# Side-chain swaps in a minibinder against a DUF3791 domain-containing protein

Target, a DUF3791 domain-containing protein from Bacteroidales: MSRDKYNMLQYTVALVSEFSAHFGISQQQALNYLVRFKGLAHLEEFYNILHTHSFNDSIDALAKVCRNNGGRL

Starting binder, 93 residues: MVDFDEVWDEVSEIMKSDDFPAIEKELYPDLHEKTKNVSPEDLRRAFEENRDVIREFVRVLFDLIREDASDLDEALELIVRAVFAYLALLLRR

This is the structural model for those sequences.
């Protein structure tokens, strides 16, 4: 099993959960929002940078990307 | 070539399996320890109640590993571990 892929998937799960807590929404709502407004696509592209930042910094980056793609959070 | 529908079908079968309690404990001893007041049936129920959302999450996870994953068993292990983590976090909230 690739350790890099394991770490990336586990980070993605953790980030979705932290995003939901940050905005006070359900984990399901956070996932749907991040998919719809390209937050998870951004995470895939910039994982190598994002995972070295705090969750709060990464959440702010994802929220900014989502707002640029029509999201309201 | 690993196909999303194959992965999703296998994730679904794992969650329905009579072996699910043993599989969950083997794959996720740390999360199992942290969720020991949560039964395997609670995890299965959470999966079924959120099936559509989890299916879309599995699609995202599959896309994240697709280019490097040429082995169904590797893809399944990575994704099942992520689904269990998602469910464990969901049940703690």
């Amino acid at each position: 099993m690739s350790r890099d892929k394991y770490n990336m998937l586990q980070y993605t799960v953790a980030l979705v959960s932290e995003f939901s807590a940050h905005f006070g929404i359900s984990q399901q709502q956070a996932l749907n929002y991040l998919v719809r407004f390209k937050g998870l696509a951004h995470l895939e592209e910039f994982y190598n940078i994002l995972h070295t930042h705090s969750f709060n910094d990464s959440i702010d980056a994802l929220a900014k990307v989502c707002r640029n793609n029509g999201g309201r959070l | 070539m690993v196909d999303f529908d194959e992965v999703w079908d296998e994730v679904s079968e794992i969650m329905k399996s009579d072996d699910f309690p043993a599989i969950e404990k083997e794959l996720y001893p740390d999360l199992h320890e942290k969720t020991k007041n949560v039964s395997p049936e609670d995890l299965r129920r959470a999966f079924e109640e959120n099936r559509d959302v989890i299916r879309e999450f599995v699609r995202v996870l599959f896309d994240l590993i697709r280019e490097d994953a040429s082995d169904l068993d590797e893809a399944l292990e990575l994704i099942v571990r992520a689904v269990f983590a998602y469910l464990a976090l969901l049940l703690r909230r």

The site was a largely helical face of the target, with a nonpolar patch (Leu9, Val13, Leu31, Leu40) bordered by polar residues such as Lys5, Ser17, Gln27 and Gln28. The binder covered it with its third and fourth helices. All structures and outcomes here are model predictions, plausible but not tested by experiment. Each round altered the best binder so far, called the baseline.

## 1. A82Q/L89M/L90H

In the binder's fourth helix, Ala82 rested on target Leu9, Leu90 lay against target Gln28, and Leu89 grazed the surface near target Ser17. Predicted affinity was much lower, and the swaps were dropped. No reliable complex emerged. Glutamine may have been too large and polar beside target Leu9, though no swap was isolated.

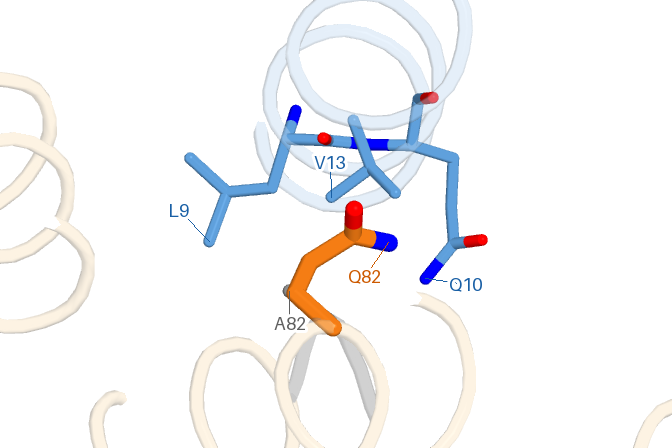
A82Q overlaid on the baseline pose near target Leu9, Gln10 and Val13, with the old side chain gray, the new one orange and target residues blue. Only one of the repeated predictions is pictured each time, with dashes for its possible hydrogen bonds; the description keeps to bonds found in a majority of the models.

## 2. I79E

Binder Ile79, in the fourth helix, only brushed target Leu9. The swap was predicted to weaken binding sharply and was discarded. The model could not place the binder with confidence. So slight a contact hardly explained this; the charge may have disrupted the binder's own packing.

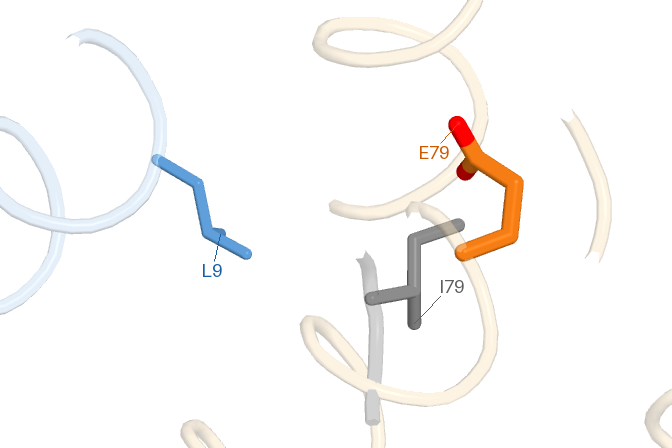
I79E beside target Leu9.

## 3. V60W/L61Y/R93S

The binder's third helix set Val60 on target Leu40 and Leu61 on target Leu9, while its terminal Arg93 hydrogen-bonded to target Ser17. By the model, this variant was far less likely to bind, so the baseline stood. Its position on the target was uncertain, perhaps because the aromatic rings overfilled spaces suited to smaller side chains.

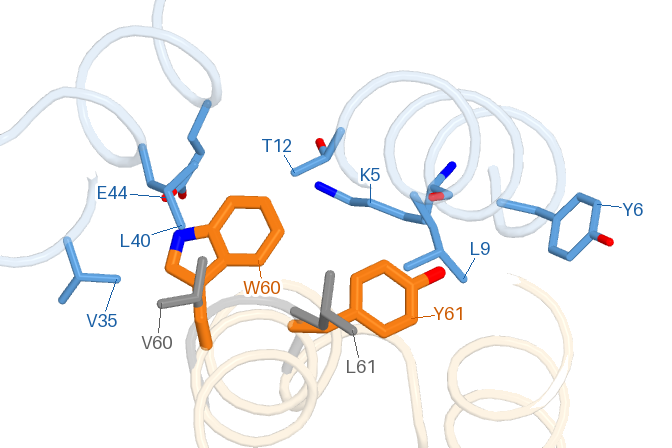
L61Y and V60W near target Leu9, Thr12, Val35 and Leu40.

## 4. L64M/Y86F/L89I

Binder Leu64, in the third helix, touched target Leu9, Thr12 and Glu44. In the fourth, Tyr86 lay against target Gln27 and Leu31, and Leu89 made only glancing contact. Predicted affinity was higher, and this became the baseline.

Binder Ile89 now settled against target Ser17 and Gln27. Binder Phe86 kept the tyrosine's contacts, including a backbone hydrogen bond to target Gln27, suggesting the hydroxyl was dispensable. Binder Met64 retained target Leu9 and Glu44. Closer packing at position 89 may have contributed, but the swaps were not separated.

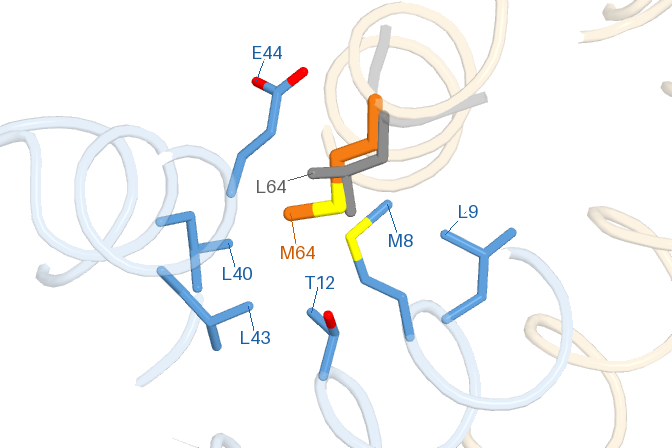
L64M among target Met8, Leu9, Thr12 and Glu44.

## 5. V53D/F57L/R93Q

In the binder's third helix, Val53 met target Gln28, and Phe57 spanned target Thr12, Val13 and Leu31. Binder Arg93 now only skimmed target Gln27. The predicted effect was negative, and the baseline was kept.

Binder Asp53 still met target Gln28, and Gln93 remained marginal. Binder Leu57 held only target Leu31, although neighbouring Leu61 picked up target Thr12. Poorer coverage of the nonpolar patch was a possible cause, as was the new charge.

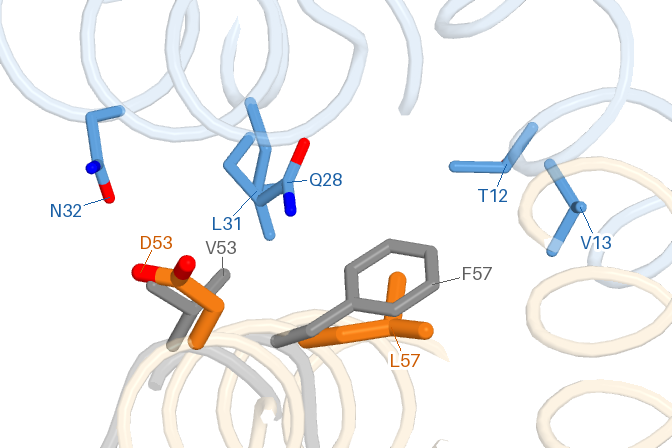
V53D and F57L facing target Thr12, Val13, Gln28 and Leu31.

## 6. V53D

This round changed only binder Val53, which leaned on target Gln28. The swap was expected to hurt badly and was not adopted. No dependable binding arrangement was found. In this setting, aspartate may have lacked polar partners to offset its removal from water, though that would not explain the previous round's milder loss.

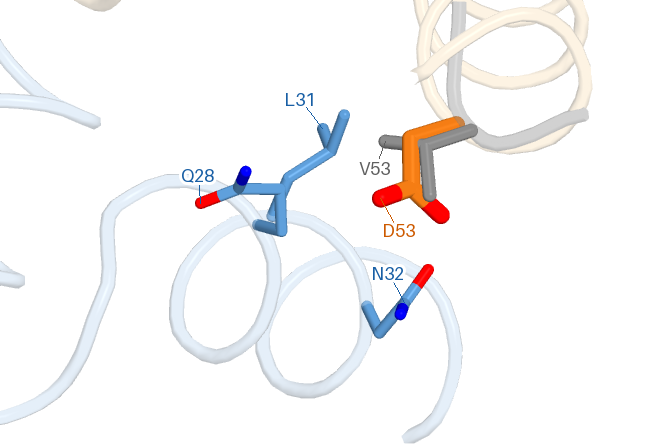
V53D overlaid on the baseline pose near target Gln28, Leu31 and Asn32.

## 7. A85R

Binder Ala85, in the fourth helix, lightly touched target Gln10 and Val13. Predicted affinity was essentially unchanged, and alanine stayed. Binder Arg85 hydrogen-bonded to target Gln10 and lay on target Val13, but binder Arg81 lost its backbone hydrogen bond with that same glutamine. Gain and loss may have cancelled.

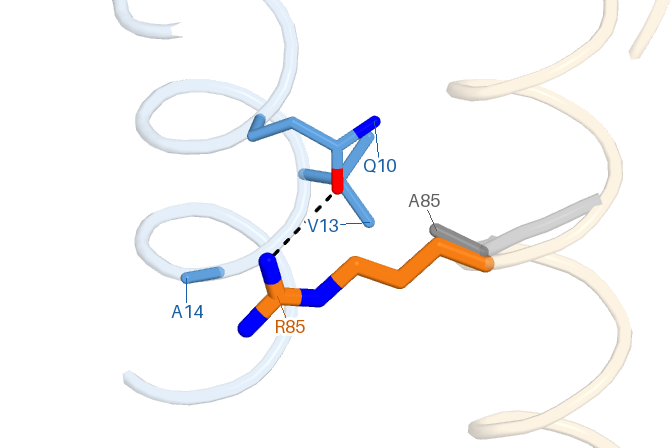
A85R beside target Gln10, Val13 and Ala14.

## 8. V53S/E77I/A85M

Binder Val53 contacted target Gln28, Glu77 in the fourth helix contacted target Met1, and Ala85 sat loosely by target Val13. The set was predicted to weaken binding greatly and was rejected.

Binder Ser53 kept target Gln28, Met85 reached target Val13 and Ala14, and Arg81 gained contacts with target Tyr6 and Gln10. However, binder Ile77 had no lasting partner, and binder Phe57, Glu74 and Leu78 lost target Thr12, Ser2 and Lys5, respectively. These scattered losses suggested that the binder had shifted.

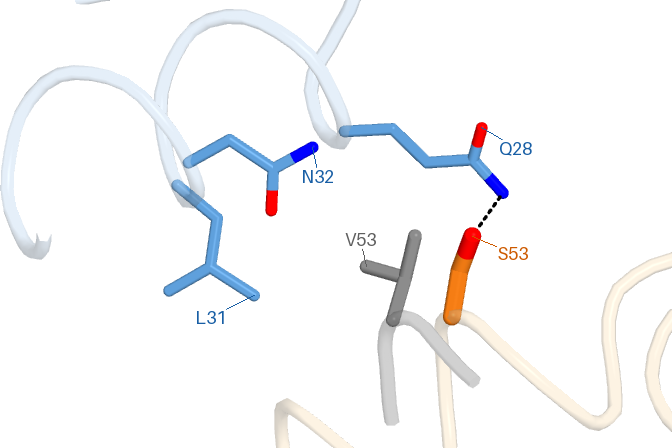
V53S near target Gln28, Leu31 and Asn32.

## 9. M64Y/I65E/E74Y

Binder Met64 and Ile65 both covered target Leu9, with Ile65 also against target Lys5. Binder Glu74, in the fourth helix, touched target Met1 and hydrogen-bonded to the backbone of target Ser2. Predicted affinity fell steeply, leaving the baseline in place. The model settled on no convincing complex. Crowding, a charge beside target Leu9 and loss of the hydrogen bond were all plausible causes.

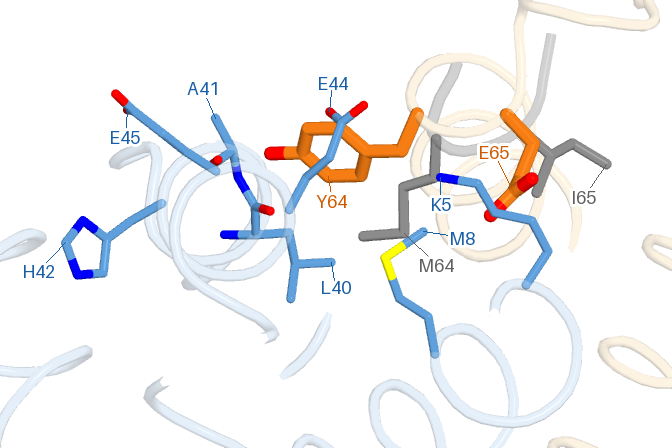
M64Y and I65E overlaid on the baseline pose near target Lys5, Met8, Leu40 and Glu44.

## 10. R81F/A82G/A88V

Along the binder's fourth helix, Arg81 lay on target Tyr6 and shared a backbone hydrogen bond with target Gln10. Binder Ala82 touched target Leu9, and Ala88 had no regular partner. The predicted effect was strongly negative, and the set was dropped. The bound position was unresolved. Glycine and valine both favor helices less than alanine does, so the helix may have suffered.

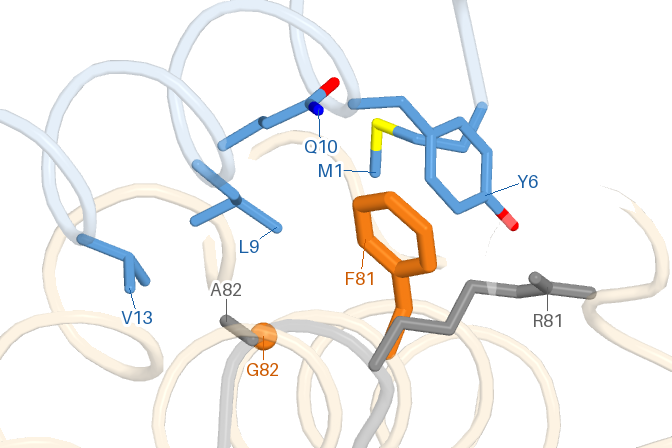
R81F and A82G near target Met1, Tyr6, Leu9 and Gln10.

## 11. R81F

Here only binder Arg81, lying against target Tyr6, was replaced. The swap was predicted to strengthen binding and joined the baseline.

Binder Phe81 kept the contacts with target Tyr6 and Gln10. In a binder loop, Leu27 gained a backbone hydrogen bond with target Arg3, and Tyr28 met target Met1 and Arg3. An uncharged ring probably suited the tyrosine and let the target's positively charged N-terminal segment approach. This pointed to A82G, A88V or both as the problem in round 10.

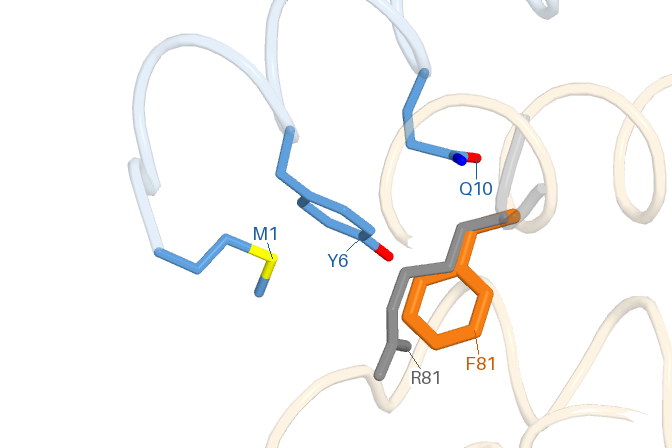
R81F beside target Met1, Tyr6 and Gln10.

## 12. E56L

Binder Glu56, in the third helix, made no persistent contact with the target. The swap was expected to hurt and was set aside. Binder Leu56 reached target Asn32 and Val35, but binder Tyr28 lost target Arg3, and Phe81 lost its hydrogen bond with target Gln10. The local gain apparently came at the expense of the interface's other end.

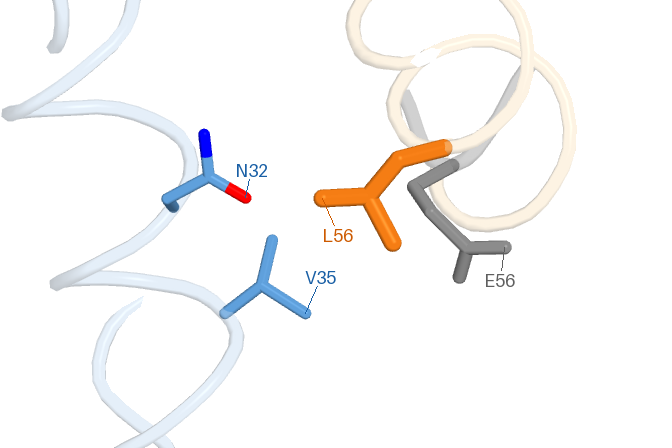
E56L beside target Asn32 and Val35.

## 13. L27E/M64P/A82S

Binder Leu27 and Met64 had backbone hydrogen bonds with target Arg3 and Lys5, respectively, and Met64 also covered target Leu9, Thr12 and Glu44. Binder Ala82 now just grazed target Leu9, Gln10 and Val13. The model rated binding far less likely, and the baseline held. No credible complex formed. Helix-breaking proline was the likeliest cause, though it was not tested alone.

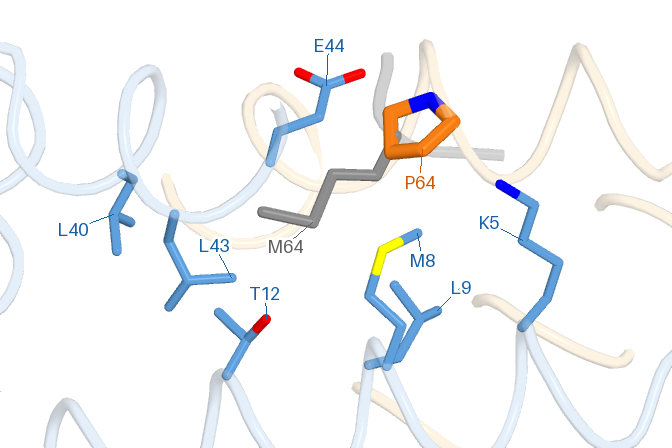
M64P overlaid on the baseline pose near target Lys5, Leu9, Thr12 and Glu44.

## 14. V53D/E56L/E77Q

Binder Val53 touched target Gln28 and Leu31, Glu56 had no steady partner, and Glu77 rested on target Met1. Predicted affinity rose, and all three swaps entered the baseline.

Binder Asp53 kept target Gln28 and hydrogen-bonded to target Asn32. Binder Leu56 lay against target Asn32 and Val35, while Gln77 retained target Met1. V53D and E56L had each been predicted to hurt alone, so they may have cooperated around target Asn32, with one acid replacing the other. E77Q, or the Phe81 acquired since round 6, could also have mattered.

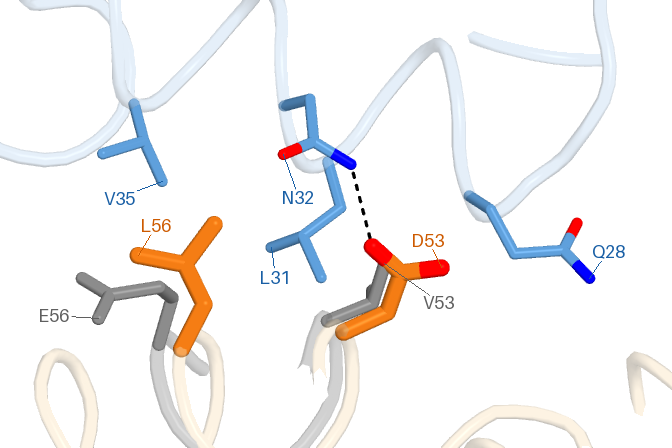
V53D and E56L facing target Gln28, Leu31, Asn32 and Val35.

## 15. P21L/A82G/L90I

Binder Pro21 sat in a loop without lasting target contact, Ala82 lay close to target Leu9, and Leu90 rested on target Gln28. The swaps were expected to hurt severely and were discarded. The binder could not be placed reliably. Every variant replacing its Ala82 had fared similarly, hinting that a small, helix-favoring residue belonged there, but each carried other swaps.

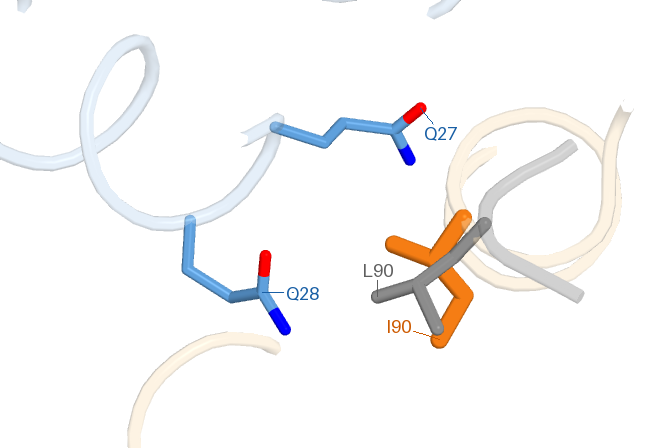
L90I overlaid on the baseline pose near target Gln27 and Gln28.

## 16. I89V

Binder Ile89 fitted against target Ser17 and Gln27. Predicted affinity was far lower, so isoleucine was retained. The model found no trustworthy complex. Valine may have been too short to reach across this site, although the contacts did not fully explain so large an effect from one methylene group.

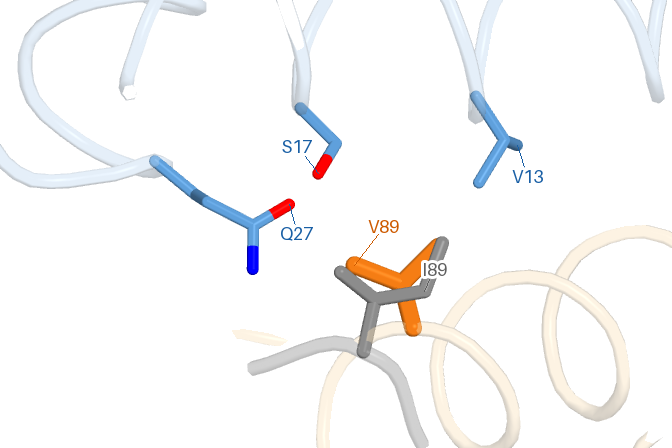
I89V near target Val13, Ser17 and Gln27.

## The final design

The best design came from round 14: MVDFDEVWDEVSEIMKSDDFPAIEKELYPDLHEKTKNVSPEDLRRAFEENRDDIRLFVRVLFDMIREDASDLDEALQLIVFAVFAFLAILLRR

It carried V53D/E56L/L64M/E77Q/R81F/Y86F/L89I. Its interface was modelled with confidence, and its predicted affinity was much higher than the starting binder's.

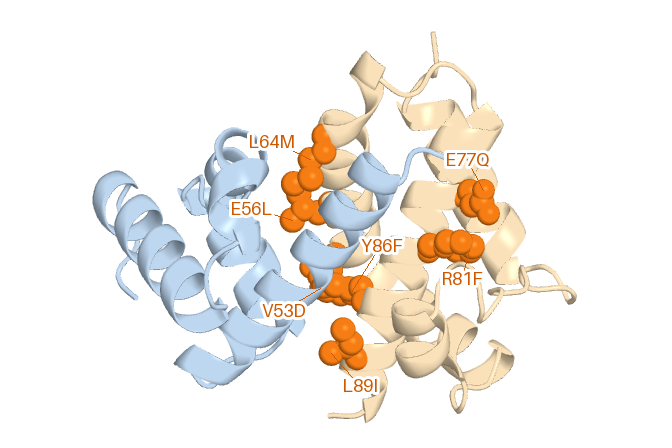
The final complex, with the target pale blue, the binder pale orange and side chains that differ from the start as orange spheres.

## What the predictions favor

The predictions favor a nonpolar centre on the binder: Phe57 and Phe86 around target Leu31, Val60 on target Leu40, and Leu61, Met64 and Ile65 over target Leu9. At one end, they favor binder Phe81, alongside Leu78 and Tyr28, against target Met1 and Tyr6. At the other, they favor isoleucine over valine at binder position 89, facing target Ser17 and Gln27.

Around the rim, the best model paired binder Asp68 with target Lys5 in a salt bridge. Hydrogen bonds linked binder Glu74, Asn50 and Arg93 to target Ser2, Gln28 and Ser17, respectively. Binder Asp53 and Leu56 were favored at target Asn32 only as a set with Gln77.

The predictions argue against a charge at binder position 79. Less firmly, since the evidence came from combined swaps, they argue against larger rings at 60, 61 or 64, a charge at 65, shrinking Phe57, replacing Ala82, and proline or glycine within the interface helices. New contacts were not enough when established ones were lost elsewhere.